Biochemist: A histidine sits between an isoleucine and a lysine on a strand at this site. The target is a putative Se/S carrier protein-like domain-containing protein from Bacillota, and the binder is an antibody Fv.

Target: MKNYYCVLTFHNTHYALNTEKILKENHIPIKLMPVPRQVSSSCGIAAEFPCEDREMILKLCTEHHIEIDEIHKIQKQEKGNWFTKLMGTNS

Starting design: VH: EVQLVQSGAEVKKPGASVKVSCKASGYNFILYDMHWVRQAPGQGLEWIGGIFPIFGKTFYRRKFQGRVTMTADTSTSTVYMELSSLRSEDTAVYYCARGNFDYDGIAYWGQGTLVTVSS VL: DVQVTQSPSSLSASVGDRVTITCRSSESYRDGGWVYFMSWYLHKPGKAPQLLIYEDDDRASGVPDRFSGSGSGTDFTLTISSLQPEDFATYYCQQSSYRPSTFGQGTKVEIK

Computed backbone of the complex, before any changes:
Amino acid sequence: MKNYYCVLTFHNTHYALNTEKILKENHIPIKLMPVPRQVSSSCGIAAEFPCEDREMILKLCTEHHIEIDEIHKIQKQEKGNWFTKLMGTNS
Amino acid sequence: EVQLVQSGAEVKKPGASVKVSCKASGYNFILYDMHWVRQAPGQGLEWIGGIFPIFGKTFYRRKFQGRVTMTADTSTSTVYMELSSLRSEDTAVYYCARGNFDYDGIAYWGQGTLVTVSS
Amino acid sequence: DVQVTQSPSSLSASVGDRVTITCRSSESYRDGGWVYFMSWYLHKPGKAPQLLIYEDDDRASGVPDRFSGSGSGTDFTLTISSLQPEDFATYYCQQSSYRPSTFGQGTKVEIK
């Protein structure tokens, strides 16, 4: 079974902190994290959130005039990258 | 039910521009990316780019950068793709297609718009 | 750009045959254990492409179970276990893990 998580990216750190504040005030659990290497962003901070909250998050951003950069759905790895490379998975 | 309805076929001369529309219904228009894909005669599918309507953010394949413009009109739930400086090799069927996220398969496609570029 | 090379470019088959189409990407997954999401499409002239398989091996809604996807790393396969008359079409794979998203060049499946 494939597991996914979703990330928001931001134009800058100010947007990231404001978005975190608003989402926490609306009881949406997010977790700030480094931007995943697969995702390109001008800000080095992203926010992980439950994918089922995507529509609510976008609506809240509209209501509060918050402009996010991108939204991505990313497959979770069952094991760490180091362990996967040790077991012979390609580069 | 998700539906994507495109504008009709176009015949253009080299050097002209074409603007193809894609009207969306059956879902919340601003929350999903819209992609454009084309197929030239005898060729495979080619991704052109996309737009995320909520902020109007666009992503273009480098090959089309500078010739393609994608816009969204949220009041009509319509995406537009304009391709300028047309060449004969731009003759193709152009599809709009709704993404779920950039990394998922594309289940919803417009009916296609034939653009013919001829002297 | 990530290149996706599809093979064969065409094949002839009869109803009931098992058909296998492969795609190879120029890049494997990278840092953090990210993997490709490979999709497969069926395309007939005059119709929009139809999604068959997404995320490597998940069938799209309404797609018969004779269609299956498999693969990992750089090598991905679409299998049609018993070809039906409606399956004569061109098939495309698509990677969407890296921008720009890229399609294979297509495999035309023709009646023998």
């Amino acid at each position: 079974m494939k597991n996914y998580y979703c990330v928001l990216t931001f134009h800058n750190t100010h947007y990231a902190l404001n978005t975190e504040k608003i989402l926490k005030e609306n009881h949406i659990p997010i977790k700030l994290m480094p931007v995943p290497r697969q995702v390109s962003s001008s800000c080095g901070i992203a926010a992980e959130f439950p994918c089922e909250d995507r529509e609510m998050i976008l609506k809240l951003c509209t209501e509060h005039h918050i402009e996010i950069d991108e939204i991505h759905k990313i497959q979770k790895q069952e094991k760490g990258n180091w362990f996967t490379k040790l077991m012979g998975t390609n580069s | 039910e998700v539906q994507l309805v495109q504008s009709g076929a176009e015949v253009k001369k080299p050097g002209a521009s074409v603007k193809v529309s894609c009207k969306a219904s059956g879902y919340n228009f601003i929350l999903y990316d819209m992609h454009w894909v084309r197929q030239a005669p005898g060729q495979g599918l080619e991704w052109i780019g996309g737009i995320f309507p909520i902020f109007g953010k666009t992503f273009y394949r480098r090959k089309f950068q500078g010739r393609v413009t994608m816009t969204a009109d949220t009041s009509t739930s319509t995406v537009y793709m304009e391709l300028s400086s047309l060449r004969s090799e731009d003759t193709a069927v152009y599809y709009c297609a709704r993404g779920n996220f950039d990394y998922d398969g594309i289940a919803y496609w417009g009916q296609g718009t034939l653009v013919t570029v001829s002297s | 750009d990530v290149q996706v090379t599809q093979s064969p470019s065409s094949l002839s088959a009869s109803v009931g045959d098992r058909v296998t189409i492969t795609c190879r990407s120029s890049e494997s997954y990278r840092d953090g254990g990210w993997v490709y999401f490979m999709s497969w499409y069926l395309h007939k002239p005059g119709k929009a492409p139809q999604l068959l398989i997404y995320e490597d091996d998940d069938r799209a809604s309404g797609v018969p179970d004779r269609f299956s996807g498999s693969g990992s790393g750089t090598d991905f396969t679409l299998t049609i276990s018993s070809l039906q008359p409606e399956d004569f079409a061109t098939y495309y794979c698509q990677q969407s893990s890296y921008r720009p998203s890229t399609f294979g060049q297509g495999t035309k499946v023709e009646i023998k």

Structural biologist: Every structure and binding outcome here is a model's prediction, with no assay behind it. Numbering runs sequentially along each chain, not by an antibody scheme. Binder residues carry VH or VL; the rest are the target's. Each round starts from the parent, the best design so far.

Biochemist: We begin with VH D102N, VL R30E and VL V35P. Only the valine has a steady contact, with Gln75. Do these swaps make the binder less effective?

Structural biologist: No, it is predicted to be more effective, and all three carry forward. VH Asn102 hydrogen-bonds to the Lys73 backbone, while VL Glu30 finds no partner. VL Pro35 still meets Gln75 and may stiffen its loop, though the credit is shared.

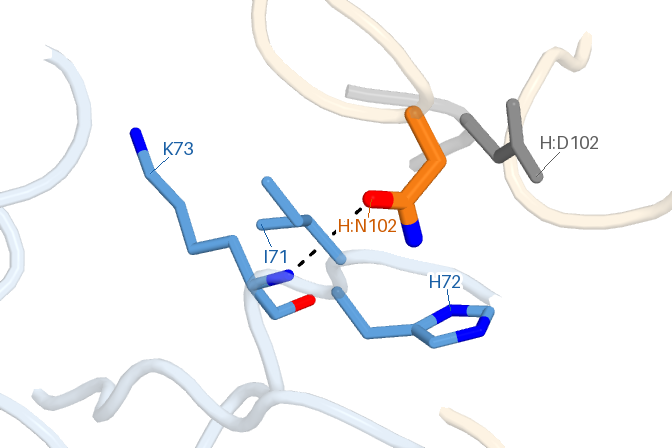
VH D102N near Ile71, His72 and Lys73, with the old side chain gray, the new orange and the target blue. Here and below, any dashes link polar atoms that lie close in one sampled model; some don't hold up in repeat predictions, and the text doesn't count them.

Biochemist: Next are VH F55I, VH N102T and VL Y98D. The phenylalanine rests on Glu67, the asparagine holds Lys73, and the tyrosine is free. Is binding preserved, improved or reduced?

Structural biologist: Improved, in the model, making this the parent. The pose shifts: VH Ile55 lies against Ile68, VH Thr102 lets go, and VL Asp98 hydrogen-bonds to His72. A short polar group plausibly suits that histidine.

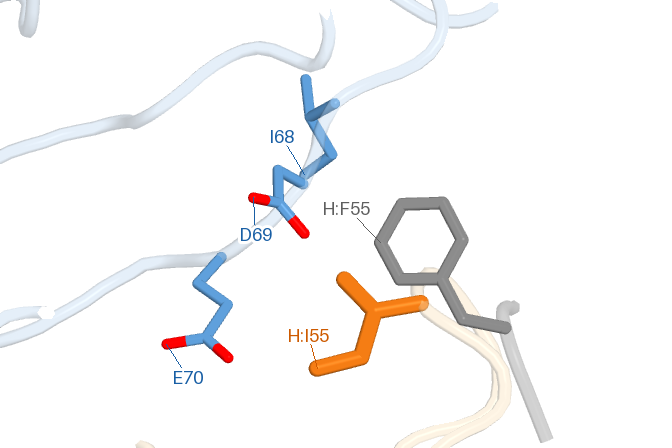
VH F55I near Ile68, Asp69 and Glu70, with the old binder laid onto the new pose.

Biochemist: Take VH F101D, VH D104S and VL W34F. The phenylalanine touches Arg54, Ile71 and Lys73; the aspartate pairs with Lys73; the tryptophan covers Gln38, Val39, His72 and Ile74. Your verdict?

Structural biologist: Unfavourable; predicted binding goes down. VL Phe34 keeps those partners, but the aspartate's salt bridge disappears, and VH Asp101 sits near Glu55, which probably repels it.

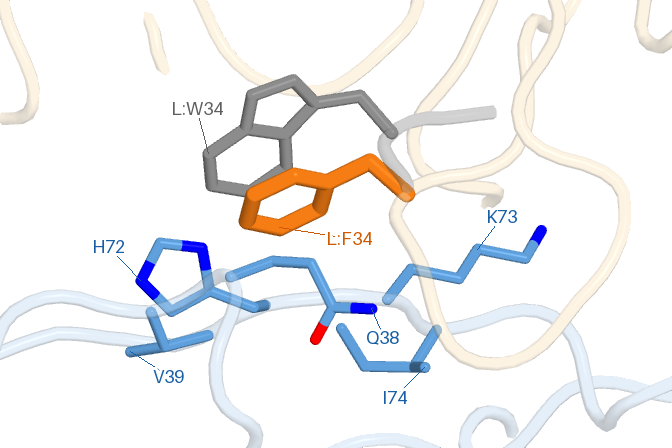
VL W34F beside Gln38, Val39, His72 and Ile74.

Biochemist: Now VL G32N, P35V and D98Q. The glycine's backbone bonds to Gln38 and Gln75, the proline contacts Tyr4, Lys73 and Ile74, and the aspartate holds His72. Good idea or bad?

Structural biologist: Bad idea; modelled binding drops. In a shifted pose, VL Asn32 and VL Gln98 lack steady partners, and VL Val35 rests on Gln75. Loosening two loops from the same strand likely costs binding.

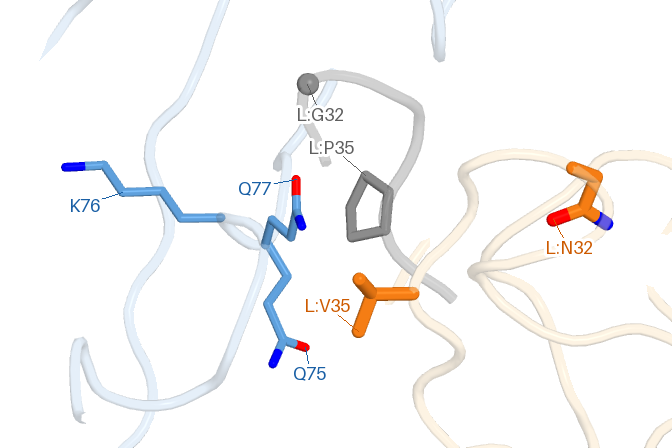
VL P35V and G32N near Gln75 and Gln77, with the old binder laid onto the new pose.

Biochemist: Consider VH N28R, VH L31V and VL D57E. The asparagine is free, the leucine touches Leu58 and Lys59 while its backbone bonds to Arg54, and the aspartate pairs with Lys2. Is the binder less effective?

Structural biologist: Yes, far less, by prediction. No reliable pose emerges, so contacts cannot explain the loss.

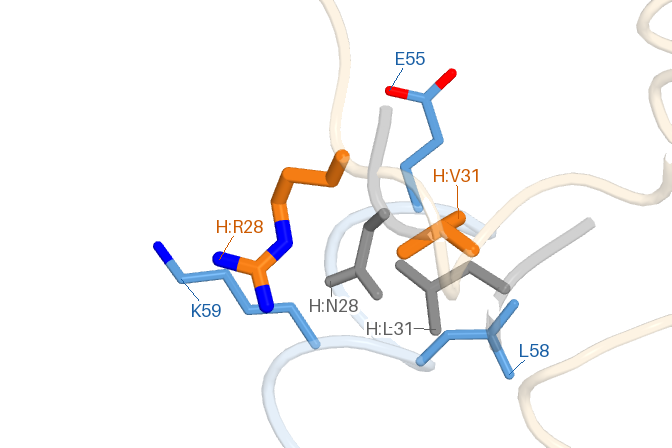
VH L31V and N28R with Glu55, Leu58 and Lys59.

Biochemist: What happens to binding with VH F101S, VH D104S and VL W34F? These again replace the ring on Arg54, the bridge to Lys73 and the ring on Val39.

Structural biologist: It is predicted to be preserved, and the parent stays. Both serines merely graze the target, while VL Phe34 keeps the tryptophan's partners. Only VH position 101 differs from round three, so that loss appears to come from adding an acid more than from removing a ring.

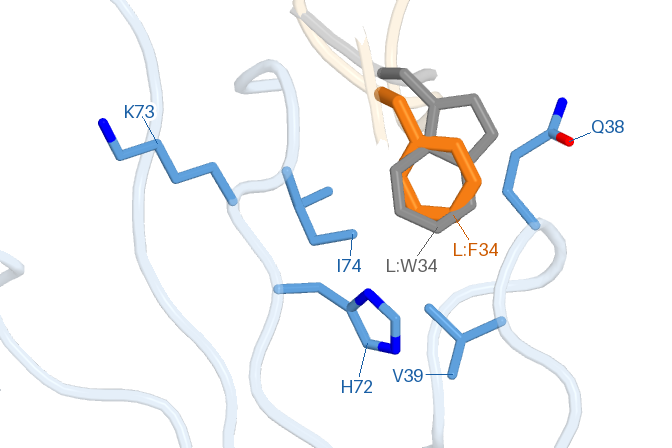
VL W34F with Gln38, Val39 and His72 through Ile74.

Biochemist: How do you judge VH F101K, VL W34S and VL P35E? The old rings all lie along Ile71 through Ile74.

Structural biologist: Very unfavourable; computed binding falls steeply. The model cannot place the binder with confidence. Trading so much nonpolar surface for polar groups may be responsible, but no swap is isolated.

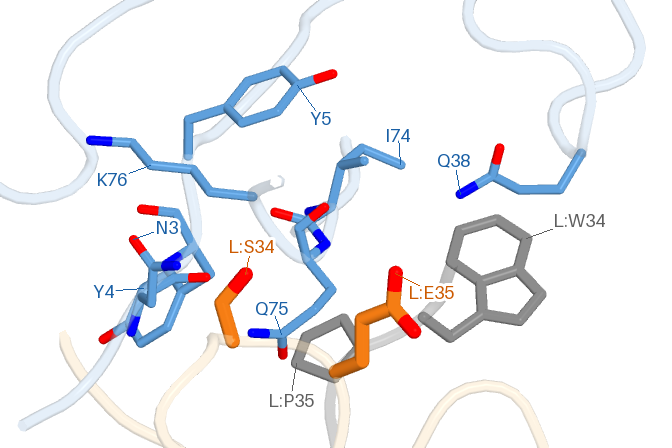
VL W34S and P35E near Tyr4, Gln38 and Ile74, with the variant laid onto the parent's pose.

Biochemist: Is it a good idea to combine VH F101S and VL W34F, at the Arg54 and Val39 contacts, with VL D98N, at the His72 bond?

Structural biologist: Neither good nor bad. Predicted binding holds steady, and the parent remains. VH Ser101 brushes Arg54, VL Phe34 packs as before, and VL Asn98 still bonds to His72, suggesting that this contact needs no negative charge.

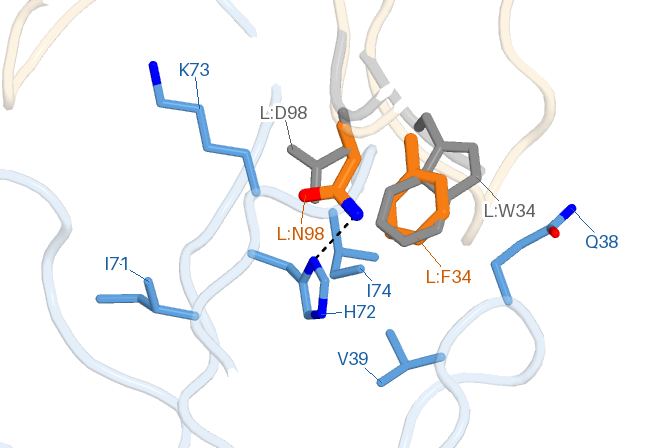
VL W34F and D98N near Gln38, Val39 and His72.

Biochemist: Then VH F101Y, VL G32S and VL G33L. The phenylalanine meets Arg54, Ile71 and Lys73, and both glycine backbones bond to Gln38 and Gln75. Does the binder lose effectiveness?

Structural biologist: No, it is modelled as about equally effective, so nothing carries forward. VH Tyr101 leans on Glu55 and VL Ser32 only skims Gln75. VL Leu33 keeps its backbone bonds and adds packing against Arg37 and Gln38, so gains may offset losses.

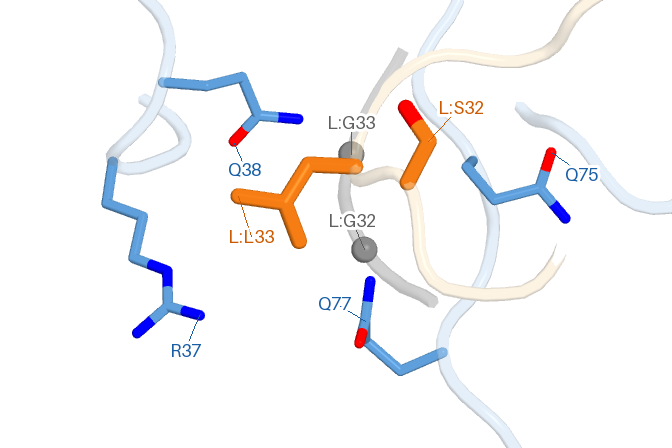
VL G33L and G32S beside Arg37, Gln38 and Gln75.

Biochemist: With VH Y32D, VH F101Y and VL D31E, we replace a tyrosine bonded to Glu55, the ring on Arg54 and an aspartate touching Gln77. Is binding preserved, improved or reduced?

Structural biologist: Greatly reduced, the model says, with no trustworthy pose. Losing the tyrosine's hold on Glu55 is a plausible cause, but there are no contacts to confirm it.

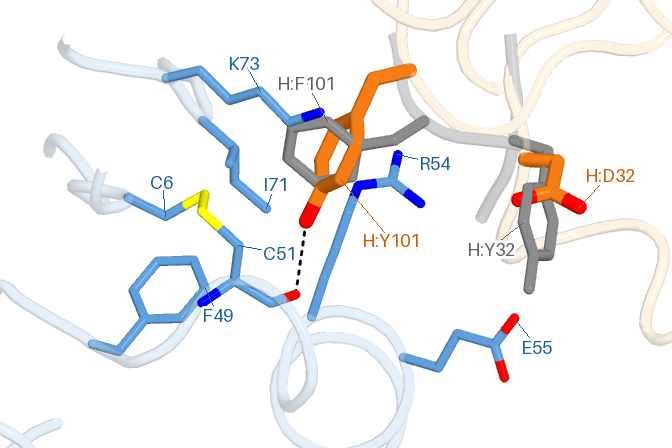
VH F101Y and Y32D with Arg54, Glu55, Ile71 and Lys73.

Biochemist: What is your verdict on VH I54M, VH I55Y and VL D31I? The old residues touch Leu58, Ile68 and Gln77, respectively.

Structural biologist: Strongly unfavourable; expected binding plunges. VH Met54 keeps Leu58, VH Tyr55 bonds to the Ile66 and Ile68 backbones, and VL Ile31 loses Gln77. The pose shifts, parting VH Phe101 from Ile71 and VL Trp34 from His72, which may outweigh the new bonds.

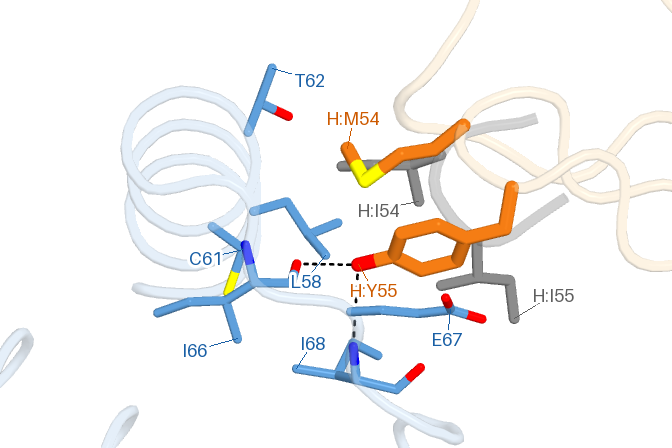
VH I55Y and I54M near Leu58, Ile66 and Ile68, with the old binder laid onto the new pose.

Biochemist: And VH Y32R, VL Y29F and VL D31K, whose old residues meet Glu55, Gln75 and Gln77: good idea or bad?

Structural biologist: Bad idea; predicted binding drops sharply. VH Arg32 forms a salt bridge with Glu55, but VL Phe29 and VL Lys31 lose their contacts. An attractive charge pair apparently cannot rescue the combination.

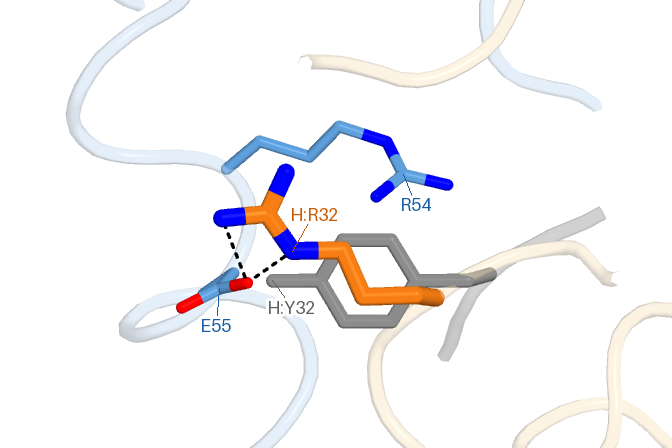
VH Y32R beside Arg54 and Glu55.

Biochemist: Here are VH F52L, VL G32S and VL G33Y. The phenylalanine has no steady partner, and the glycines bond to Gln38 and Gln75. Is this binder less effective?

Structural biologist: No, more effective by prediction, and it becomes the parent. VL Tyr33 lies against Gln38 and Ile74, and its backbone bonds to Gln75, as do those of VL Tyr29, Glu30 and Ser32. VH Leu52 just grazes Arg54 and Ile71. The new ring may seat the loop, though its effect is not isolated.

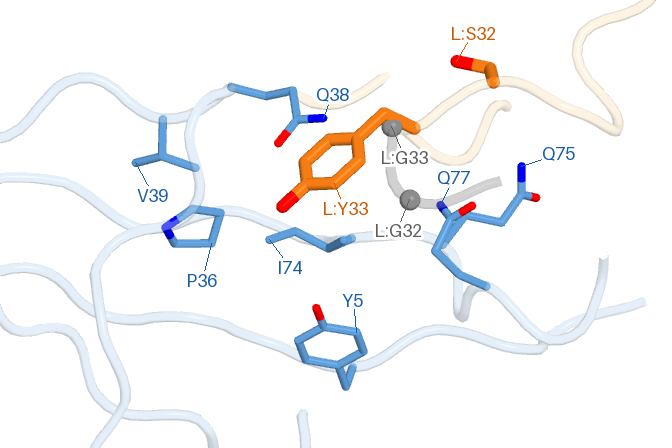
VL G33Y and G32S near Gln38, Ile74 and Gln75.

Biochemist: How does binding fare with VH N28D, VH F101L and VL W34F? The asparagine is free, the phenylalanine touches Cys6, Arg54, Ile71 and Lys73, and the tryptophan covers Gln38, Val39 and His72.

Structural biologist: Preserved, in the model; the parent stands. VH Asp28 reaches Lys59, VH Leu101 meets Arg54 and Glu55, and VL Phe34 keeps Gln38 and Val39. The smaller side chains seem to pack adequately.

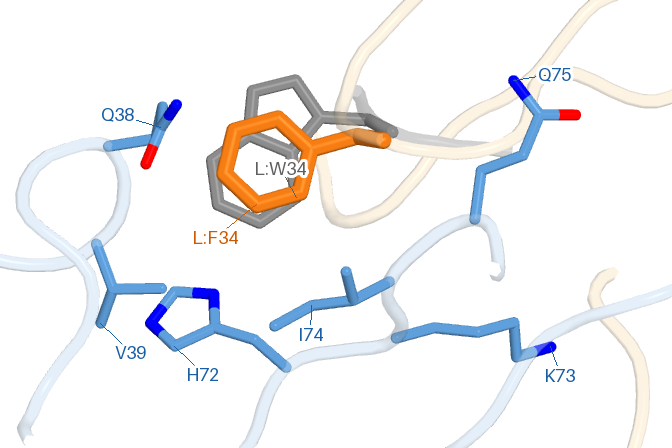
VL W34F with Gln38, Val39 and His72.

Biochemist: What about VH N28D, VH D104S and VL R99Y? Only the old aspartate has a steady contact, its bridge to Lys73. Your verdict?

Structural biologist: Very unfavourable; computed binding goes far down. Neither VH Asp28 nor VL Tyr99 engages, VH Ser104 scarcely reaches Lys73, and the shifted pose sheds backbone bonds to Gln75. Both VH swaps appear in neutral rounds, so I suspect VL R99Y, though its contacts offer no explanation.

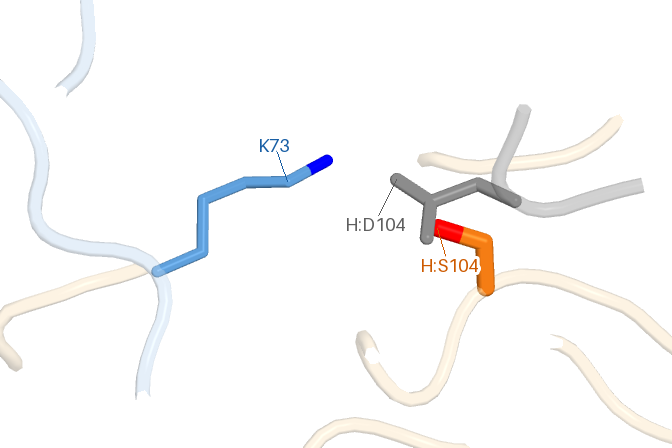
VH D104S beside Lys73.

Biochemist: Take VL Y29S, W34F and R99Y. The tyrosine's backbone bonds to Gln75, the tryptophan covers Gln38, Val39 and His72, and the arginine is free. Good idea or bad?

Structural biologist: Bad idea; modelled binding drops heavily. The pose shifts, VL Phe34 moves to Tyr4 and Lys73, and VL Ser29 and VL Tyr99 lack steady partners. Backbone bonds to Gln75 break again, and the shared VL R99Y may disturb them indirectly.

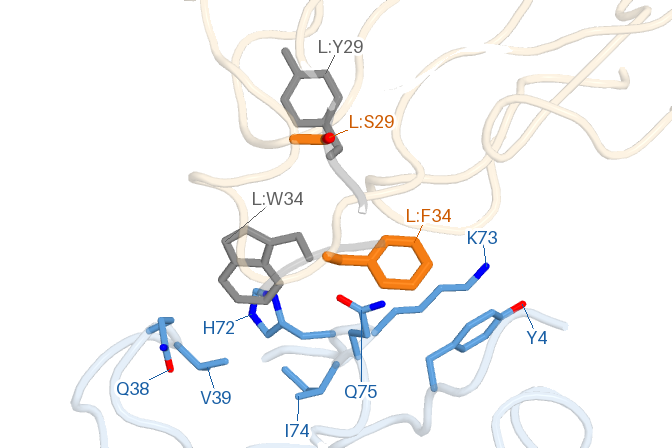
VL W34F and Y29S near Tyr4, Lys73 and Gln75.

Biochemist: Which design is best overall?

Structural biologist: The one from round thirteen, carrying VH F52L, F55I and D102T with VL R30E, G32S, G33Y, V35P and Y98D. It is predicted to bind far better than the start, with moderate confidence in its interface.

Final design: VH: EVQLVQSGAEVKKPGASVKVSCKASGYNFILYDMHWVRQAPGQGLEWIGGILPIIGKTFYRRKFQGRVTMTADTSTSTVYMELSSLRSEDTAVYYCARGNFTYDGIAYWGQGTLVTVSS VL: DVQVTQSPSSLSASVGDRVTITCRSSESYEDSYWPYFMSWYLHKPGKAPQLLIYEDDDRASGVPDRFSGSGSGTDFTLTISSLQPEDFATYYCQQSSDRPSTFGQGTKVEIK

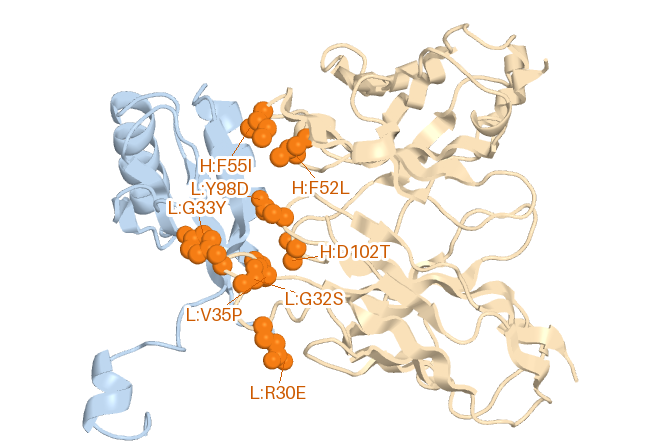
The final complex, with the target pale blue, the binder pale orange and side chains that differ from the start as orange spheres.

Biochemist: So what does this target want from a binder?

Structural biologist: The predictions favour a VL loop whose backbone bonds to Gln75, with tyrosine at VL 33, an aromatic ring at VL 34 and proline at VL 35 covering the surface around Gln38, Val39, Ile74 and Tyr4. His72 suits aspartate or asparagine at VL 98, and acids at VL 57 and 58 meet Lys2.

On the VH side, they favour keeping Leu31, Ile54 and Ile55 against the target's nonpolar Leu58 and Ile68, and VH Tyr32 bonded to Glu55. VH 101 tolerates several uncharged side chains.

They argue against an acid beside Glu55, against making VL 34 and 35 polar, and against replacing VL Asp31 or VL Arg99, although most of that evidence comes from grouped swaps. A new hydrogen bond or salt bridge need not improve predicted binding when other contacts give way.